# Side-chain swaps in a minibinder against a halobacterial DUF7344 protein

A phenylalanine on a loop, just past the end of a helix, marked the binding site on the DUF7344 domain-containing protein from Halobacteria. Around it lay largely nonpolar helical surfaces interspersed with charged residues. The binder was a 77-residue miniprotein that met this site with two helices.

Target sequence: MLTLQYLALFEPGTTIEVRHLARVIRGVETGSPPRNVGTADYESAYNGLIQTHLPKIDQRGLIQYDERRKTVTVEESIERYIVLTTLVQFVLSTGRVV

Starting binder: SKEKEKERKKIEELEKEQKRNIKRYMENVKEYIKEFQEKTGIKLSEKEQEKFISYFKGKLESLPERGLKAAYSALAQ

All structures and effects on binding described here were computed by a model, and none was measured. Each step applied a set of swaps to the running best, and only sets that improved the prediction were carried forward. Swaps always refer to binder residues.

## The target's F10 loop and neighbouring helices

In the first step, N21V and L63V produced tighter predicted binding than the starting design. On binder helix 1, V21 gave up asparagine's hydrogen bond to the backbone of target L9 but added F10 to its contacts with L9 and E11. On helix 2, position 63 shifted from target Q5 and L9 to L2 and Y6, while binder R20 gained a salt bridge to target E11. Closer packing around the loop may have helped, although neither swap was isolated. Both were kept.

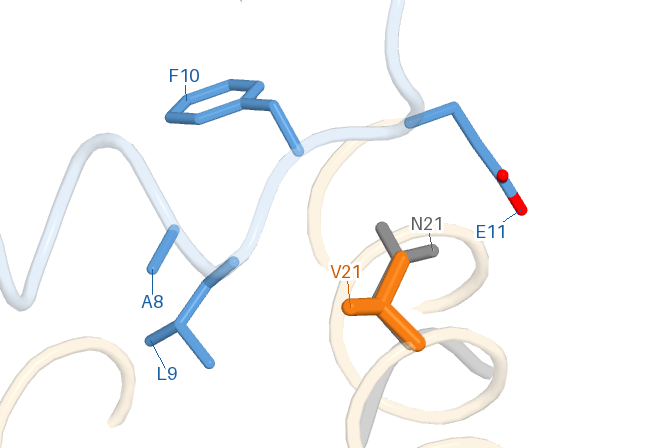
N21V beside target A8, L9, F10 and E11, with the old side chain gray, the new one orange and target residues blue. Dashes in these pictures mark polar contacts in a single prediction; the description keeps to bonds found in a majority of the models.

Once E17N and V63L were made, the binder was expected to grip the target about as tightly as the running best. The shorter N17 lost glutamate's contacts with target F10, E11 and T14, and L63 returned to target Q5 and L9. Either these changes mattered little or they offset each other.

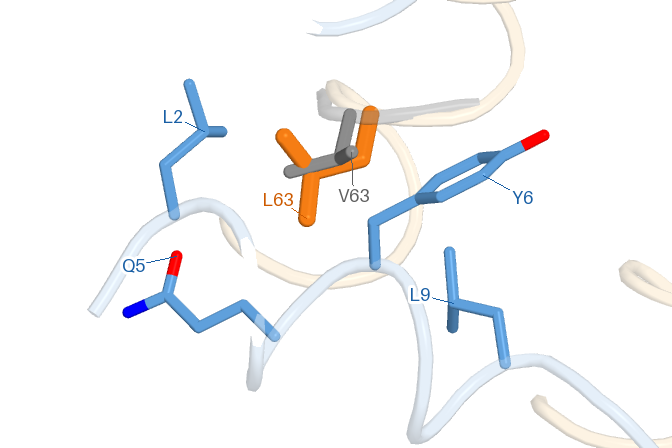
V63L beside target L2, Q5, Y6 and L9.

## The target helix from E79 to F90

Y25N, G67Y and A70Y were predicted to reduce affinity greatly. Binder Y25, on helix 1, had hydrogen-bonded to the backbone of target A8 and lain against A8, E79, I82 and V83, spanning two target helices. Asparagine reached only E79. The new tyrosines met target V24, V28 and P34, but apparently could not make up for the missing ring, and may have carried costs of their own.

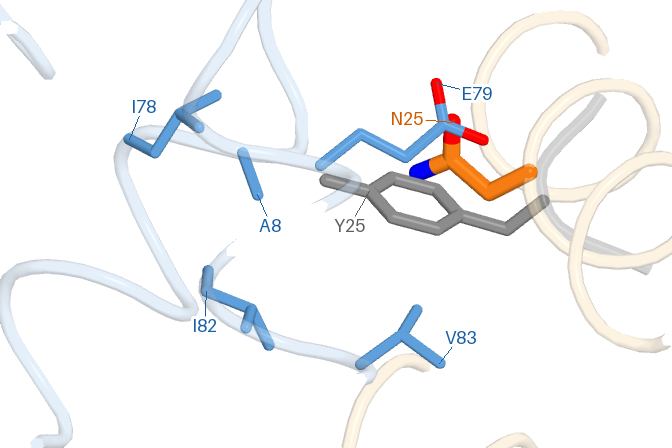
Y25N among target A8, E79, I82 and V83.

E48R, F52K and F56Y, all on helix 2, produced far looser predicted binding. The model could not place this binder reliably, so its new contacts were unknown. Previously the two phenylalanines had together covered target V83, T86, L87 and F90. Putting a charged lysine on that mostly nonpolar surface was one plausible cause.

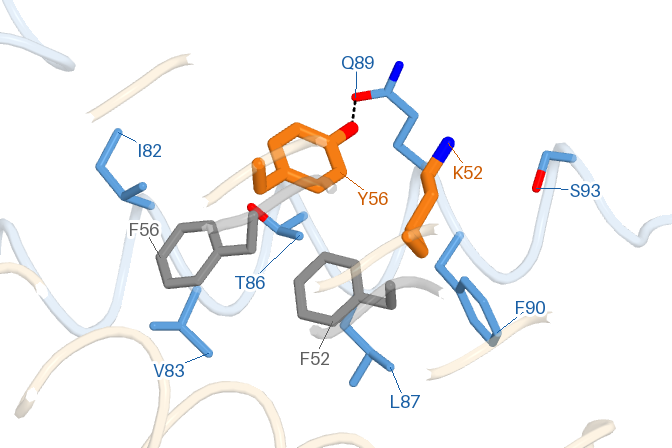
F52K and F56Y with target V83, T86, L87 and F90.

## The target surface from L9 to P34

With Q18E and R20K in helix 1, the binder was expected to hold the target more loosely. Binder Q18 had rested against target L9, whereas E18 only grazed Y6 and L9, and K20 lost arginine's salt bridge to target E11. That bridge had also vanished in the second step without a net penalty, so the new charge beside a leucine may have contributed.

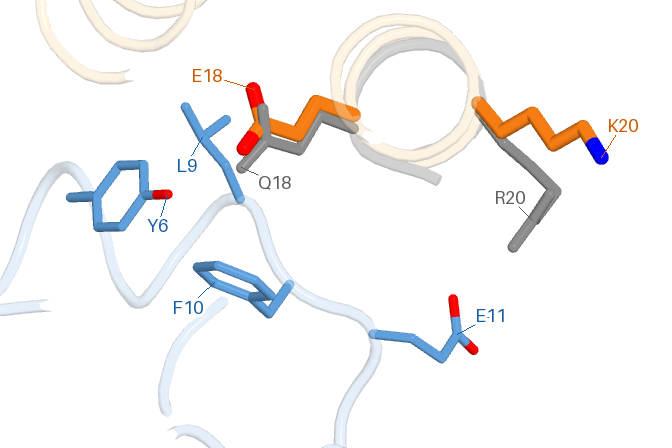
Q18E and R20K near target Y6, L9, F10 and E11.

A70V and A71L, late in helix 2, were predicted to enhance affinity. Neither alanine had held a steady contact in the running best. V70 now met target V24 and P34, and L71 settled among target F10, H20, L21 and V24. The larger nonpolar side chains probably filled space that alanine left empty, and both joined the running best.

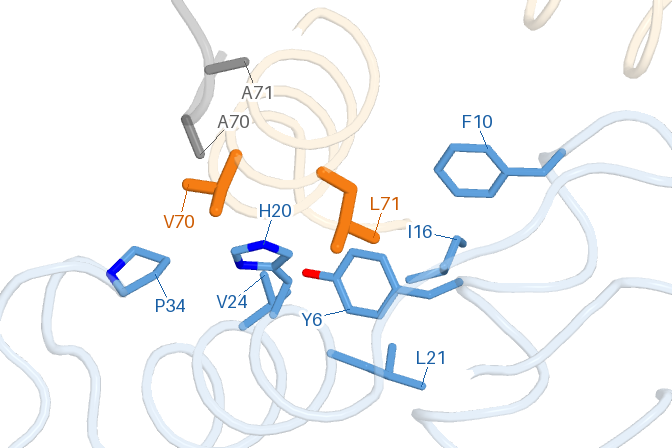
A71L and A70V among target F10, H20, L21, V24 and P34, with the old binder laid onto the new pose.

## The target face around V83 and the interface edges

K39L, F56L and K59L gave about equivalent predicted binding. L39 removed a positive charge near target R80, L56 kept target V83 and T86 while losing I82, and position 59 remained marginal. Relieving the apparent repulsion brought no net benefit in this combination, and the swaps were dropped.

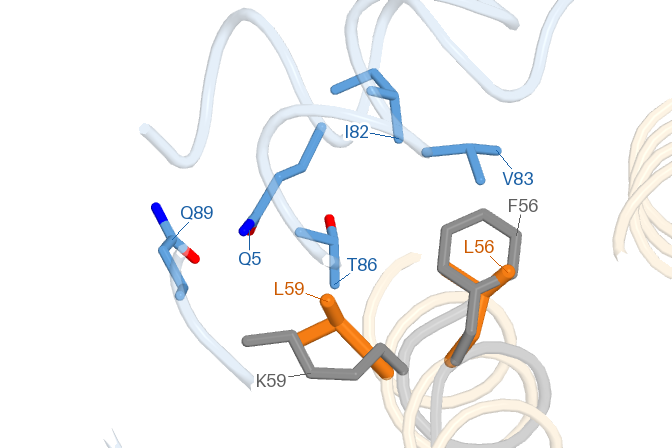
F56L and K59L near target Q5, I82, V83, T86 and Q89.

After F52M and K59R, the modelled grip was looser than that of the running best. M52 retained target L87 and F90 but lost V83 and T86, while R59 merely brushed target M1 and Q5. Binder Y25 also lost its hold on target A8. Flexible methionine may have supported this region less well than phenylalanine, though R59 could have shared the blame.

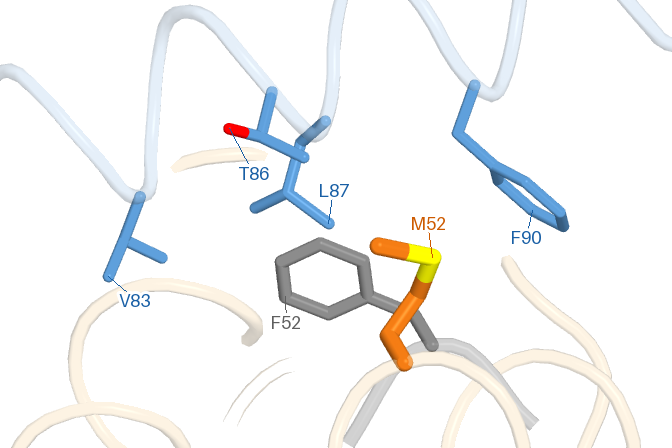
F52M facing target V83, T86, L87 and F90.

F36V and L75V were predicted to lower affinity. On helix 1, F36 had covered target L87, V88 and V91, whereas valine reached L84 and L87. Near the end of helix 2, V75 kept target T14 but lost F10. Both swaps shrank nonpolar side chains, which probably thinned the packing in separate parts of the interface.

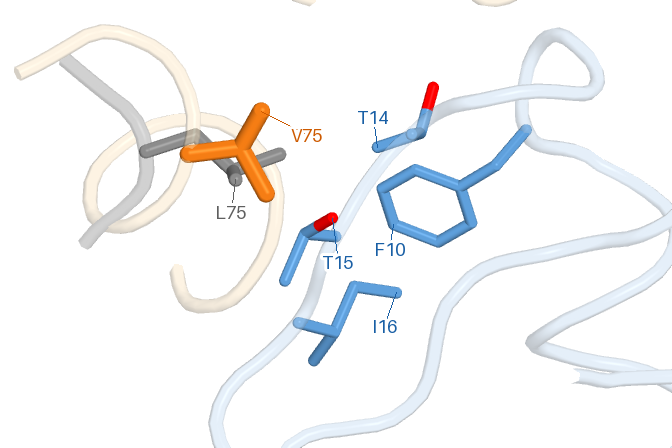
L75V beside target F10, T14 and I16.

Y32K and A74Q left predicted binding about the same. On helix 1, K32 lost tyrosine's hydrogen bond to target E79 but still lay along R80 and V83, presumably through its aliphatic stem. Position 74 exchanged target H20 for faint contact with R23 and P34. The ring at position 32 thus appeared replaceable.

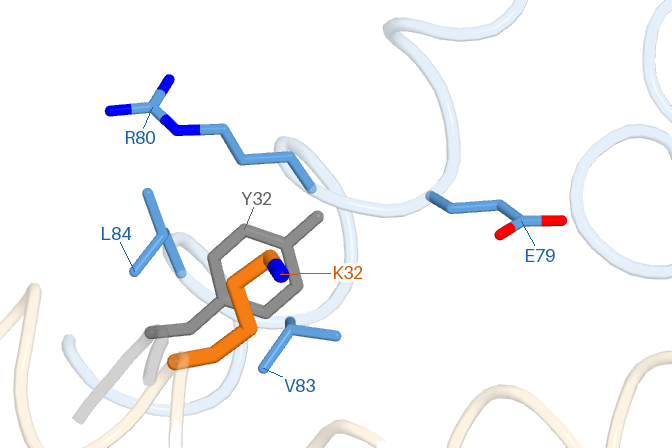
Y32K beside target E79, R80, V83 and L84.

Once F52Y, F56R and L68F were made, the binder was expected to grip far more loosely. Y52 kept the phenylalanine's contacts and added hydrogen bonds to target T86 and the V83 backbone. However, R56 only skimmed target I82 and T86, and F68 lost leucine's contacts with target Y6, L9 and F10. The lost nonpolar packing probably outweighed any gain from hydrogen bonding.

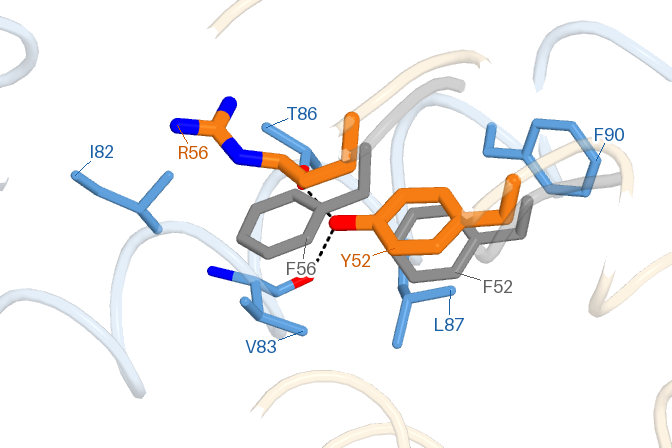
F52Y and F56R facing target I82, V83, T86, L87 and F90.

## The seam between target L9 and I82

F56V, V63W and V70Y were predicted to cut affinity sharply. V56 made no steady contact where phenylalanine had met target I82, V83 and T86. W63 added target L2 and V28 to its neighbours, and Y70 kept target P34 but lost V24. Valine may have been too short at position 56, or the large rings may have disturbed the fit.

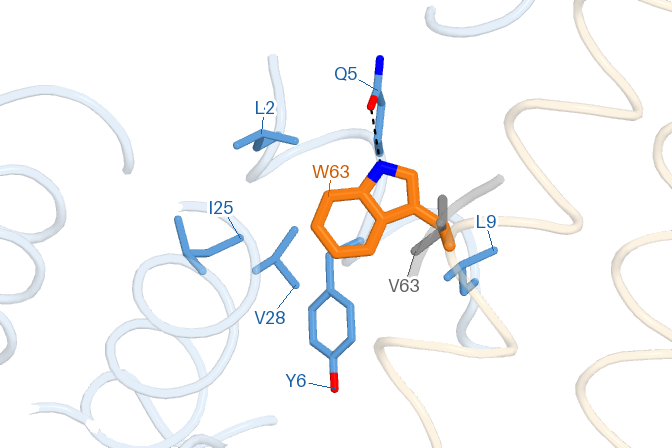
V63W among target L2, Q5, Y6, L9 and V28.

Y25N, I42W and E48K produced looser computed binding. N25 again touched only target E79, giving up A8 and V83. In the binder's loop, position 42 moved from target V98 to V91 and V97, while K48 traded a salt bridge with target R96 for contact with F90 and a hydrogen bond to T94. A second setback involving Y25N suggested that asparagine was too small for this seam.

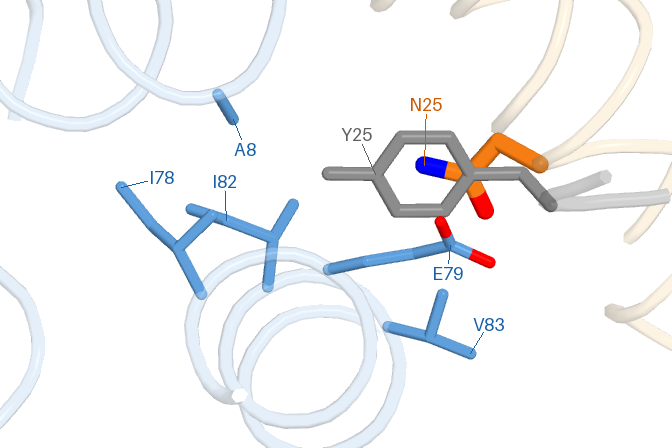
Y25N with target A8, I78, E79, I82 and V83.

With L60Y and L75A in helix 2, the binder was expected to hold the target less tightly. Y60 left target L9 for Q5, I82 and a hydrogen bond to T86, and A75 lost target F10 and T14. Both shortenings of L75 had now accompanied weaker predictions, consistent with a need for leucine's reach, although neither was tested alone.

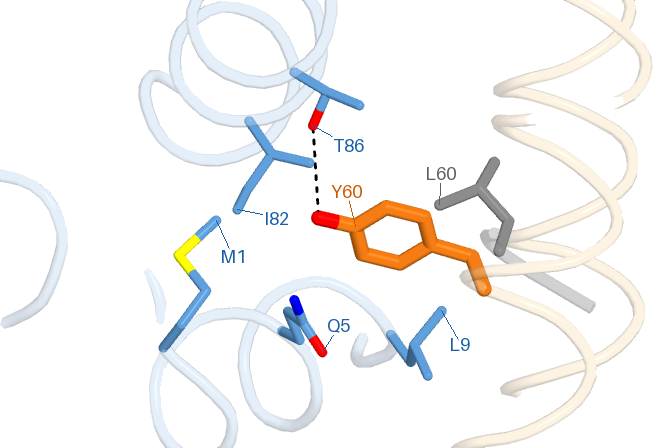
L60Y among target Q5, L9, I82 and T86.

F56L, P64M and A74M were predicted to raise affinity, and all were kept. L56 retained target V83 and T86, while M64 gave up proline's contacts with target Y6 and V28 and scarcely reached L9. Position 74 moved from target H20 to lie against R23 and P34. Because F56L had earlier been part of a neutral step, the methionines were the likelier contributors, with M74 showing the clearer new contact.

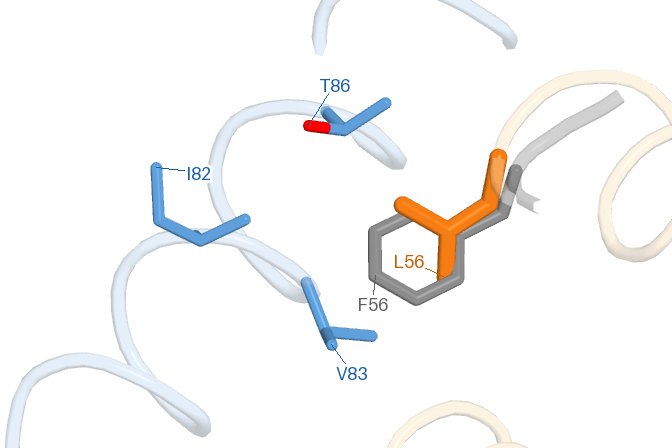
F56L facing target I82, V83 and T86.

V21G and Y25H yielded predicted binding about equal to that of the new running best. G21 kept only a trace of contact with target L9. H25 lost target I82, V83 and the backbone hydrogen bond, yet still spanned A8 and E79, which asparagine had not done. A ring across this gap may therefore have mattered more than the hydrogen bond. The contacts did not explain why glycine was tolerated.

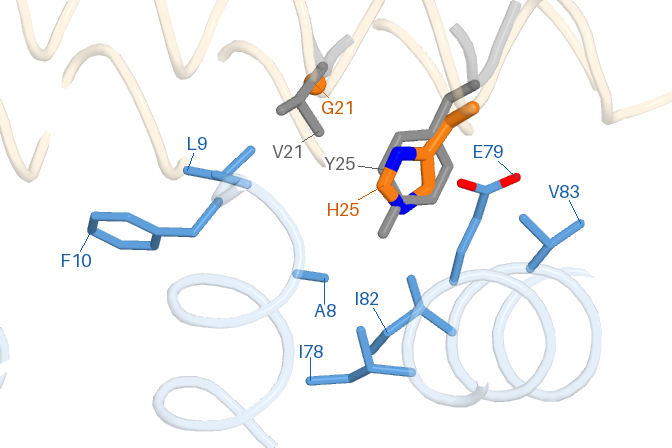
Y25H and V21G near target A8, L9, F10, E79, I82 and V83.

After R20E and F52I, the binder was expected to grip about as tightly as the running best. E20 lost the salt bridge to target E11, again suggesting that it was dispensable. I52 kept target L87 and F90 and lost V83 and T86, just as methionine had, so those contacts did not account for the different outcomes. Isoleucine's branched shape or the accompanying swaps may have made the difference.

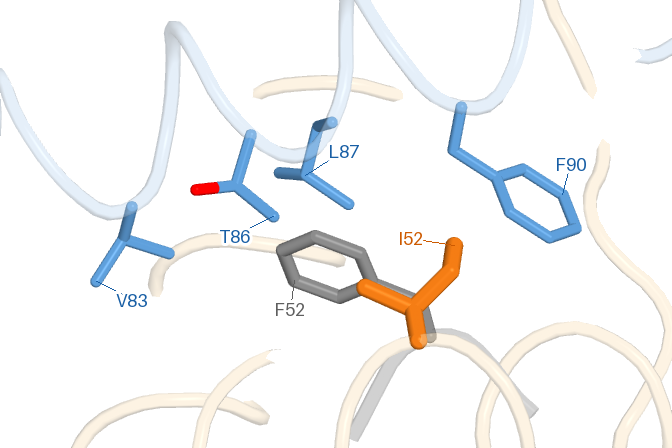
F52I facing target V83, T86, L87 and F90.

## The whole interface

The best design combined N21V, F56L, L63V, P64M, A70V, A71L and A74M. It was predicted to bind far better than the starting design, and its interface was modelled with confidence.

Final binder: SKEKEKERKKIEELEKEQKRVIKRYMENVKEYIKEFQEKTGIKLSEKEQEKFISYLKGKLESVMERGLKVLYSMLAQ

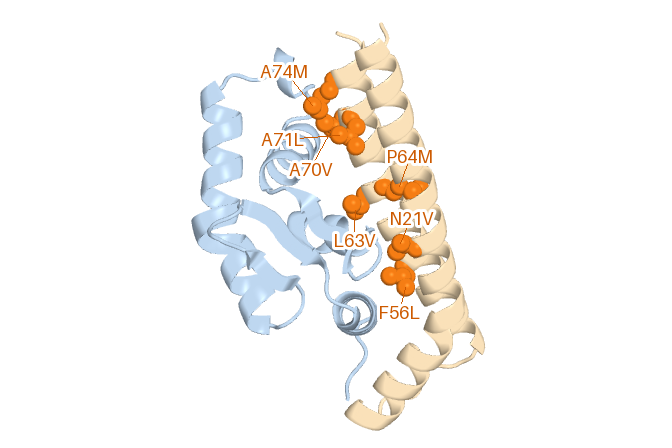
The final complex, with the target pale blue, the binder pale orange and side chains that differ from the start as orange spheres.

The predictions favored broad nonpolar coverage by side chains of fitting size, although swaps always came in groups and each positional preference remained an inference. Around target F10, V24 and P34, they favored medium-sized nonpolar residues on the binder: V70, L71, M74 and L75. Valines at binder positions 21 and 63 suited the surface around target L9, though neither appeared essential. Binder position 25 did best with a ring, tyrosine or histidine, between target A8 and E79. Along the target helix from V83 to V91, the predictions favored binder F36, phenylalanine or isoleucine at 52, and leucine or phenylalanine at 56.

They disfavored sets that put charge at binder positions 18, 52 or 56, asparagine at 25, valine at 36 or 56, shorter residues at 75, or bulky aromatics at 60, 63, 68 or 70. The salt bridge from binder R20 and the hydrogen bond from binder Y32 appeared expendable, and added hydrogen bonds did not rescue the predicted affinity of designs that had given up central nonpolar packing.